# Mutational analysis of a minibinder against A-type ATP synthase subunit F

The target is subunit F of an archaeal A-type ATP synthase.

Target sequence: MDKIAVVGEREVLLGFKLAGVSETFECTAEDADGKMNEALSAEGVGILIVSQDLYKSFSPKTLKRVEASTKPVVVSIPGKTGATAQGEQSIAMMVKRAIGIELKG

Starting binder sequence: SKKLKEIKKEFPFLMYAYNALSKDNIERQIERKIKIKAKKKKGESSEEVEKKVKKYSRLLEELRDNAKKKQKELLKELKEEEEEESS

Backbone model:
Amino acid sequence: MDKIAVVGEREVLLGFKLAGVSETFECTAEDADGKMNEALSAEGVGILIVSQDLYKSFSPKTLKRVEASTKPVVVSIPGKTGATAQGEQSIAMMVKRAIGIELKG
Amino acid sequence: SKKLKEIKKEFPFLMYAYNALSKDNIERQIERKIKIKAKKKKGESSEEVEKKVKKYSRLLEELRDNAKKKQKELLKELKEEEEEESS
Repeated sequence: MDKIAVVGEREVLLGFKLAGVSETFECTAEDADGKMNEALSAEGVGILIVSQDLYKSFSPKTLKRVEASTKPVVVSIPGKTGATAQGEQSIAMMVKRAIGIELKG
Repeated sequence: SKKLKEIKKEFPFLMYAYNALSKDNIERQIERKIKIKAKKKKGESSEEVEKKVKKYSRLLEELRDNAKKKQKELLKELKEEEEEESS
């Protein structure tokens, strides 16, 4: 039975944990290579989601493993940096835009 | 309110995860990776490849649905907490 796992920094993982992902590999740029290799060897993972901004922290050997991996299938998602870089977005604005509900603060 | 503050903190990260899961790009990545494996692995039929793509697409769909369900739960709790503070 295959499952979904996620490799990323704390904020990325928080969202996926709330969505129901049970297997996560928290890392920073400094330990990303080791954590990625641990995740690639994890039992029962069919899809491994990786924050795209971690790729520059991977060794050439790890990048080769990622590209060649067939179980798990490794897919990337955009990093969180873009959202925080905008700086003007608030929770209330994001919710209002997505679903039309205004939040009181 | 501690609960209201926690919900406000958690919601944008859940929306980020939901949006990431809803992008066609992830499904295209999965399809491409599975087709590359099938080309390198002898004996895998077109039918077997298609079953695998569908299996993984369903895993993603289920997670996406769970994220949406959790979004609705947090919004309901947020509305209830705001109403309690207003009364």

All structures and binding outcomes described here are computational predictions rather than measurements.

1. The binder bearing F13D+L14S+L21F+E82D is predicted to engage the target far less tightly than the starting design, which remains the parent sequence. In binder helix 1, Asp13 trades contact with target Glu11 and Leu14 for a salt bridge to target Lys80, while Ser14 loses target Leu18 and Ala19. The binder shifts, and its grip on target Ile91 and Val95 lapses. Making two adjacent hydrophobic residues polar plausibly unseats this helix.

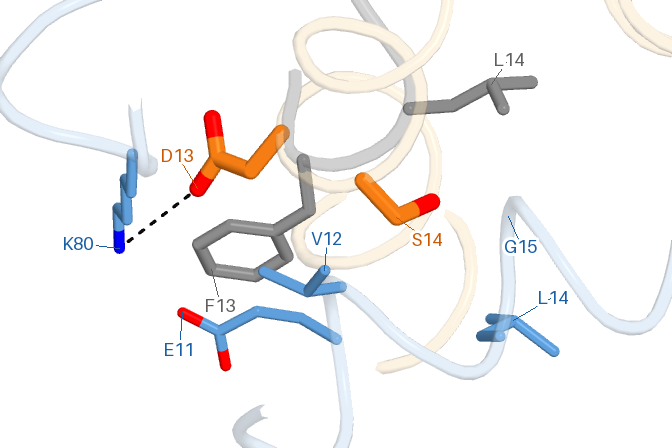
F13D+L14S near target Glu11, Leu14 and Lys80, with the old binder overlaid on the new pose (old side chains gray, new orange, target residues blue). The close-ups each come from a single predicted structure, whose polar contacts are dashed; the discussion ignores those that don't recur across predictions.

2. The candidate with L14Y+I34V+A67L+S86E is expected to bind less avidly than the parent sequence. Binder Tyr14 keeps target Leu18 but loses Ala19, whereas binder Leu67 still meets target Ala19. The other two mutations alter no contacts of their own, so a poor fit of the bulky tyrosine is one possible cause.

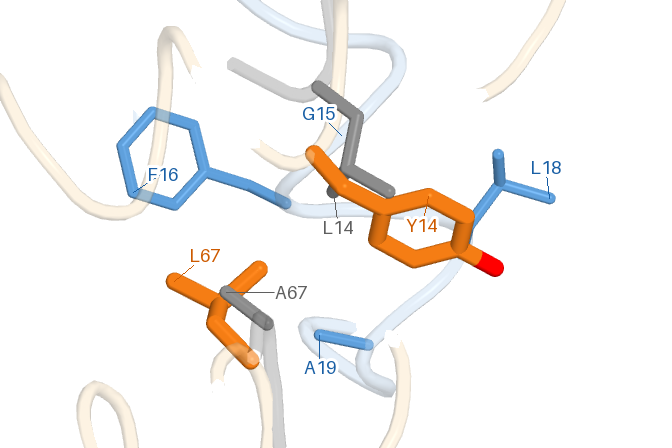
L14Y+A67L beside target Gly15, Phe16, Leu18 and Ala19.

3. For K8E+F13L, the prediction is a probable wash, and the parent sequence stands. Binder Leu13 lies against target Glu11 and Leu14 just as phenylalanine does, suggesting that the aromatic ring is dispensable. Binder Glu8 gives up only a glancing contact with target Lys104.

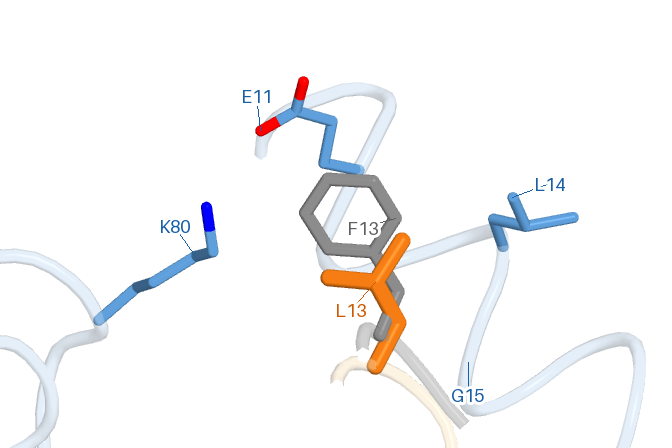
F13L beside target Glu11, Leu14 and Gly15.

4. Following I30V+K33E+L59Y+K70I, the target is predicted to be bound worse than by the parent sequence. In binder helix 2, Lys33 donates hydrogen bonds to the backbone of target Val66 and Val74, which a glutamate carboxylate cannot do. In helix 3, binder Tyr59 leaves target Ile47 for Lys3 and Ile4, and binder Ile70 only grazes target Leu18. Any of these losses could contribute.

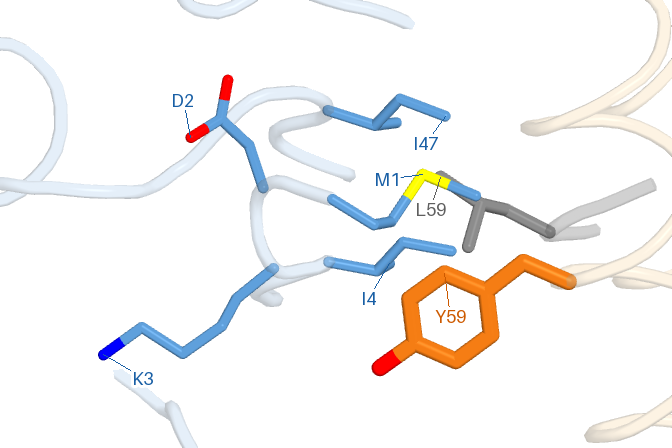
L59Y among target Lys3, Ile4 and Ile47.

5. The binder bearing K8L+I26V is modelled as engaging the target about as tightly as the parent sequence, which is retained. Binder Leu8 only brushes target Val95, and shortening binder residue 26 moves its contact from target Ile77 to Val75. One hydrophobic contact on this strand apparently substitutes for another.

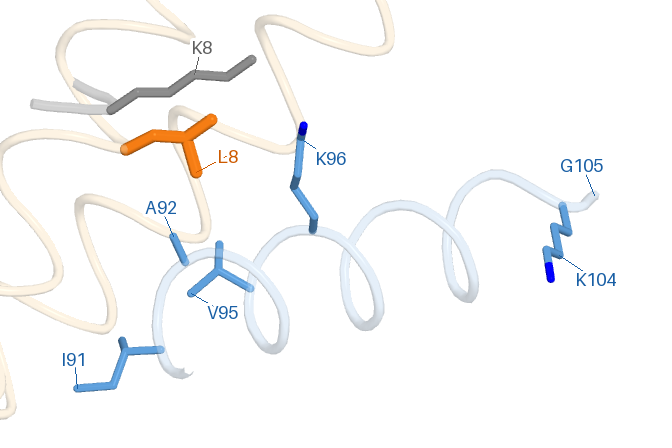
K8L near target Val95 and Lys104.

6. The candidate with Y16F+L78I is expected to bind about as avidly as the parent sequence and is not adopted. Without its hydroxyl, binder residue 16 loses the hydrogen bond to the backbone of target Pro78. The ring stays on target Val12 and exchanges Ile77 for Ile91, so it may matter more than the hydroxyl. Binder Ile78 forfeits only a marginal contact.

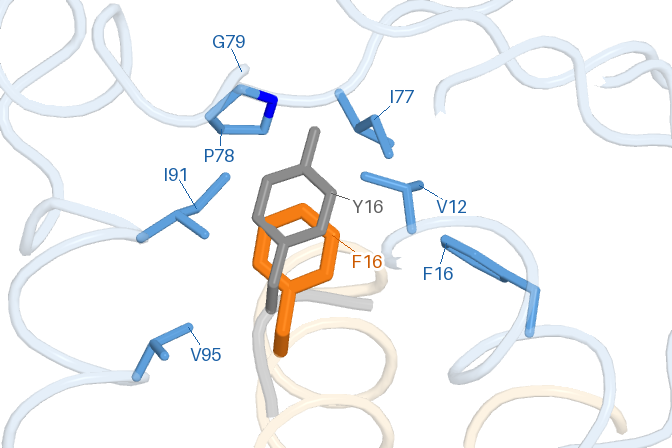
Y16F among target Val12, Ile77, Pro78 and Ile91.

7. E10L+E82N is computed to make little difference, leaving the parent sequence in place. Binder Leu10 keeps target Leu18 and adds target Leu14, while binder Asn82 scarcely reaches target Ile101. The contacts do not explain why the extra hydrophobic packing brings no benefit.

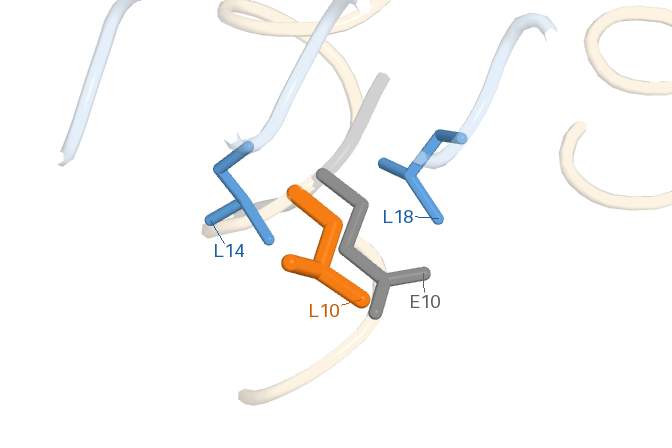
E10L beside target Leu14 and Leu18.

8. Following K33R+Y56L, predicted binding is about as good as with the parent sequence, which is kept. Binder Arg33 still donates hydrogen bonds to the target backbone, now at Val66 and Glu67, and forms a salt bridge with the latter. Binder Leu56 loses the hydrogen bond to target Asp2 but still covers target Gly46, Ile47 and Val73. Both mutations may be tolerated, or their effects may cancel.

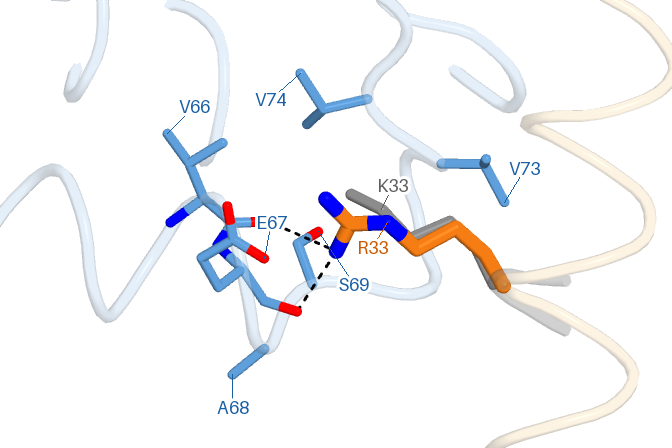
K33R near target Val66, Glu67, Val73 and Val74.

9. The binder bearing F13A+L60I is predicted to engage the target more tightly than the parent sequence, and it becomes the new parent. Binder Ala13 keeps target Leu14 but releases Glu11, and binder Ile60 keeps target Ile47 but releases Ile4. The gains lie elsewhere, as binder Lys9, Phe11 and Tyr16 reach target Leu14, Met94 and Phe16, respectively. A smaller residue 13 may let helix 1 settle more closely, although neither mutation is tested alone.

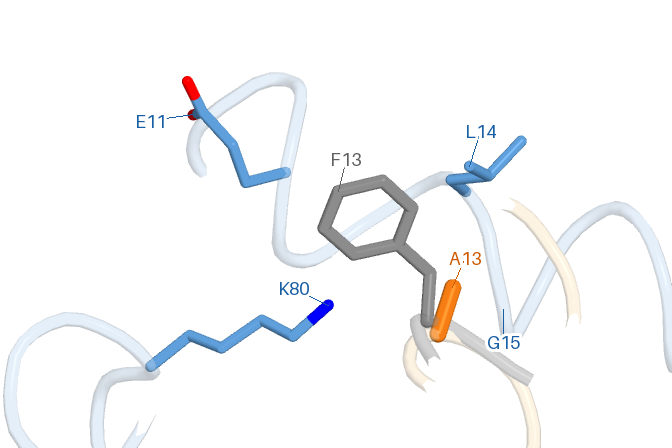
F13A beside target Glu11, Leu14 and Gly15.

10. The candidate with I26T+K37L is expected to bind about as avidly as the new parent sequence and is set aside. Binder Thr26 and Leu37 preserve the contacts with target Val75 and Thr70, respectively. New hydrogen bonds from binder Asn25 and Gln29 to target Ser76 may offset the one lost between binder Lys33 and target Val74.

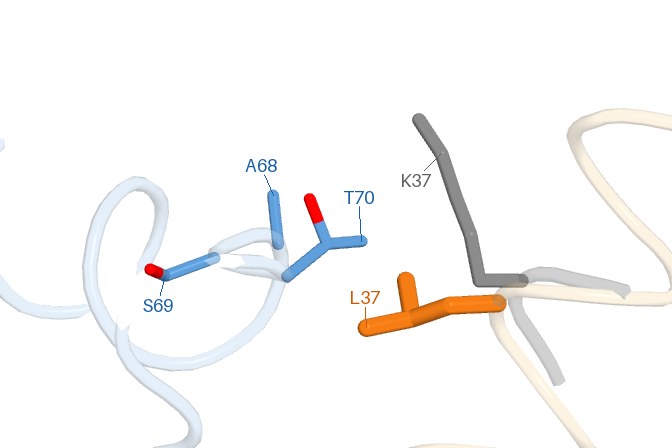
K37L beside target Ala68, Ser69 and Thr70.

11. For E10K+L14E+Q29Y+A67Q, the prediction is a severe impairment relative to the parent sequence. Binder Lys10 leaves target Leu18, and binder Glu14 places a charge against that same nonpolar residue, probably at a cost. Binder Tyr29 bonds to the target backbone at Val74 instead of Ser76 and reaches target Val95, Ala98 and Ile99. The binder changes position, and helix 1 sheds contacts with target Leu14, Ile91 and Met94.

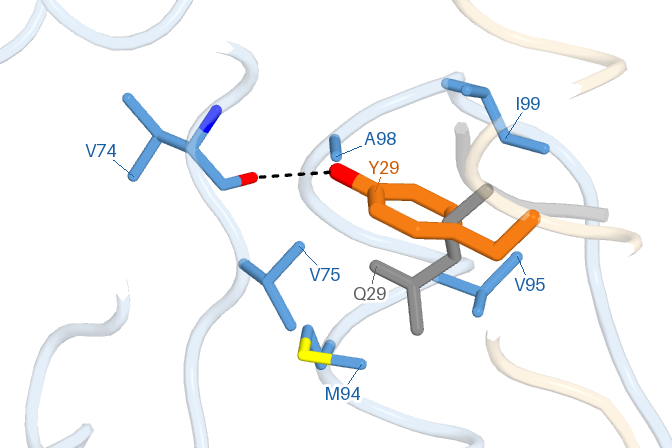
Q29Y near target Val74, Val75, Val95 and Ile99, with the old binder overlaid on the new pose.

12. Following Y16V+L21F+K37R+K70R, the target is predicted to be bound worse than by the parent sequence. Binder Tyr16 spans target Val12, Phe16, Ile77, Pro78 and Lys80, whereas valine holds none of them steadily. Losing the ring is the likeliest cause, since the other mutated residues keep their partners and binder Arg70 even adds a hydrogen bond to the backbone of target Leu18.

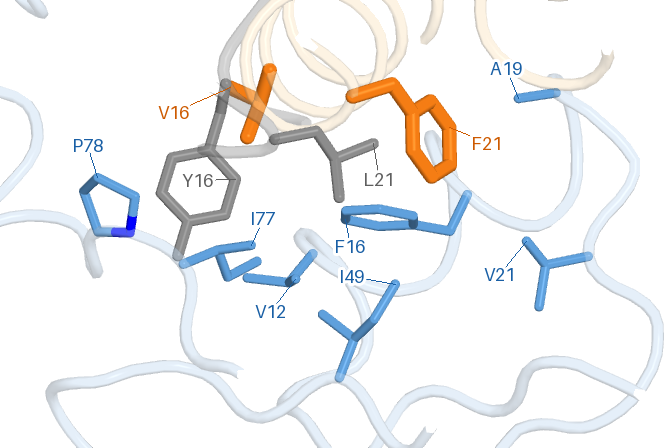
Y16V+L21F among target Val12, Phe16, Ile77 and Pro78.

13. The binder bearing A17E+L78F is computed to engage the target about as tightly as the parent sequence, which stays unchanged. Binder Glu17 loses target Gly15 but gains a hydrogen bond to the backbone of target Phe16, possibly an even trade. Binder Phe78 retains target Val95 while letting go of Ile99.

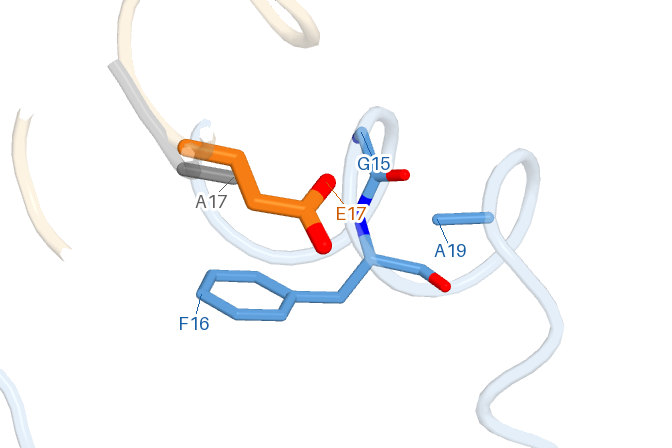
A17E beside target Gly15, Phe16 and Ala19.

14. The candidate with N25Q+K37L+L59F+L63Y is expected to bind less avidly than the parent sequence. Binder Phe59 exchanges target Ile47 for Asp2, and binder Tyr63 gives up target Phe16 and Ala19 while picking up Gly20. Binder residue 25 is peripheral and K37L appears tolerated in candidate 10, suggesting that this hydrophobic surface suits leucine better than a ring at one or both helix 3 positions.

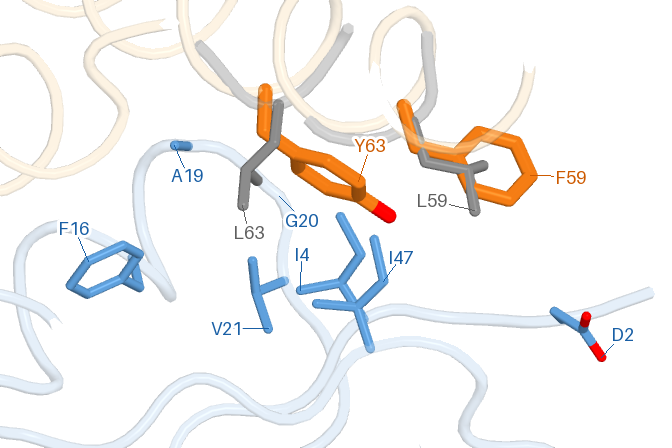
L59F+L63Y among target Ile4, Phe16, Val21 and Ile47.

15. K8L+L14V+A17Q+K55R is modelled as a probable impairment relative to the parent sequence. Binder Val14 keeps target Leu18 but loses Gly15, and binder Leu8 gains target Val95. Binder Gln17 and Arg55 preserve their partners, although binder Tyr16 separates from target Phe16. That separation also occurs without penalty in candidate 13, so the contacts offer no clear explanation.

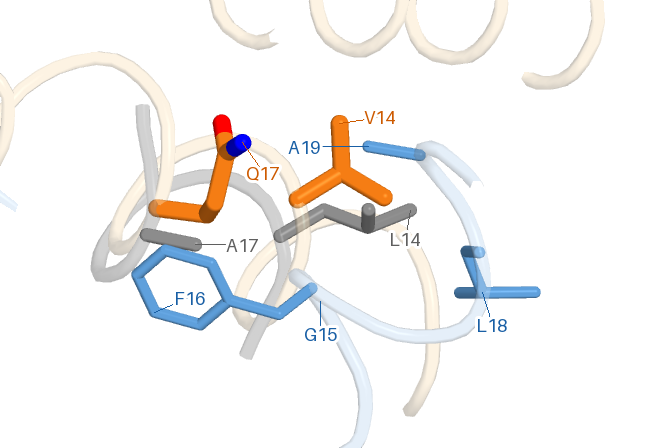
L14V+A17Q beside target Gly15, Phe16, Leu18 and Ala19.

16. Following F11E+A20M+Q29Y+I60F, predicted binding is worse than with the parent sequence. Binder Glu11 abandons target Ile91 and Met94, and binder Tyr29 again moves its hydrogen bond from target Ser76 to Val74. The larger binder residues Met20 and Phe60 reach more of the target, but the pose changes and binder Tyr16 loses target Val12 and Phe16. Added bulk may displace a binder already deprived of a hydrophobic contact.

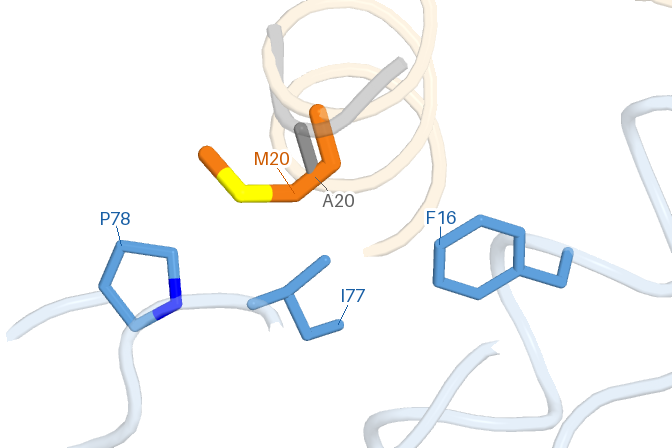
A20M near target Phe16, Ile77 and Pro78, with the old binder overlaid on the new pose.

17. The binder bearing L14Y+A20V+L63T+K70Q is predicted to engage the target less tightly than the parent sequence does. Binder Leu63 nestles among target Ile4, Phe16, Ala19 and Val21, a patch that the shorter, more polar threonine hardly reaches. Binder Tyr14 also loses target Gly15. Both changes plausibly loosen the packing, whereas binder Val20 and Gln70 keep the contacts of their predecessors.

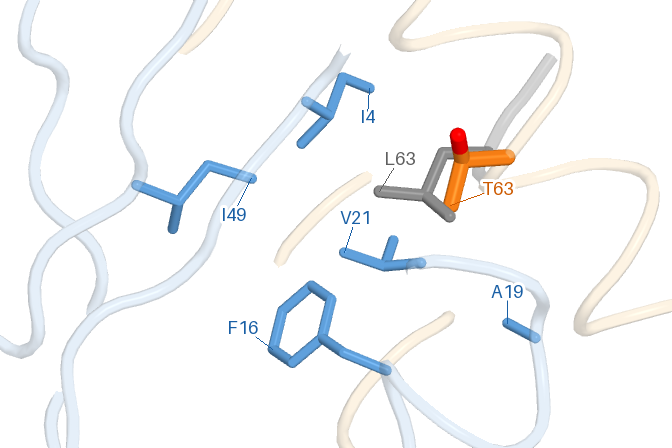
L63T among target Ile4, Phe16, Ala19 and Val21.

18. The candidate with L14V+Y56H+A67F+K79V is expected to bind more avidly than the parent sequence, and all four mutations are carried forward. Where binder Ala67 only skims target Ala19, Phe67 covers target Gly15, Phe16 and Ala19. The other mutations shed contacts: binder Val14 with target Gly15, His56 with target Asp2 and Gly46, and Val79 with target Ile99. The new ring, lying where small target residues leave room, is the likeliest source of the gain, though it is not tested alone.

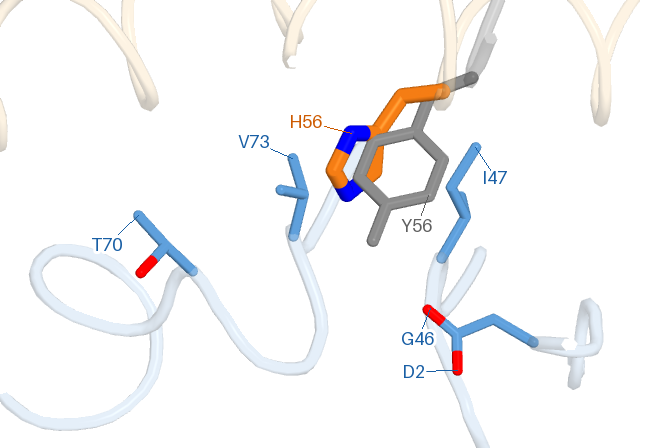
Y56H among target Asp2, Gly46, Ile47 and Val73.

19. For E10Q+R32Q+I60V+E82D, the prediction is a probable impairment, and the parent sequence is retained. Binder Gln32 cannot form the salt bridge that arginine makes with target Glu67, and binder Val60, one carbon smaller than isoleucine, keeps only faint contact with target Ile47. Either loss could be responsible, as binder Gln10 still meets target Leu18 and binder residue 82 is peripheral.

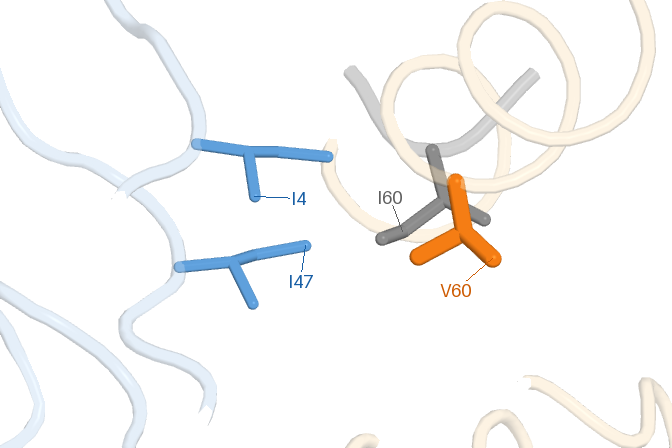
I60V beside target Ile4 and Ile47.

The best design overall is candidate 18, which carries F13A+L14V+Y56H+L60I+A67F+K79V. It is predicted to bind better than the starting design, and its interface is modelled with confidence.

Final binder sequence: SKKLKEIKKEFPAVMYAYNALSKDNIERQIERKIKIKAKKKKGESSEEVEKKVKKHSRLIEELRDNFKKKQKELLKELVEEEEEESS

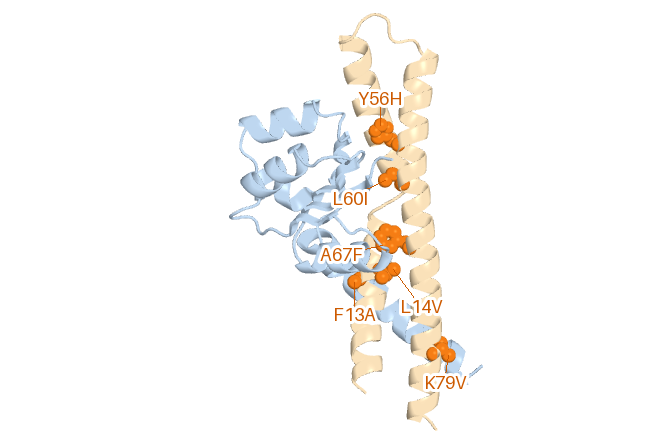
The final complex, with the target in pale blue, the binder in pale orange and side chains that differ from the start as orange spheres.

The predictions favor a binder that covers the target's hydrophobic helix face from Val12 to Ala19. In binder helix 1, this means a nonpolar residue at 13, where alanine suffices, leucine or valine at 14, and an aromatic ring at 16. In helix 3, they favor leucine at 59 and 63 and isoleucine at 60, which together cover target Ile4, Val21 and Ile47, along with phenylalanine at 67 over target Gly15, Phe16 and Ala19. Binder helix 2 supplies polar contacts, with glutamine at 29 and lysine or arginine at 33 bonding to the target backbone, and arginine at 32 pairing with target Glu67.

Because every candidate combines mutations, these preferences for individual positions remain inferences. With that limit, the predictions favor avoiding acidic residues at binder positions 11, 13 and 33, polar or bulky residues at 14, tyrosine at 29, aromatic rings at 59, 60 and 63, and shortened side chains at 16, 60 and 63.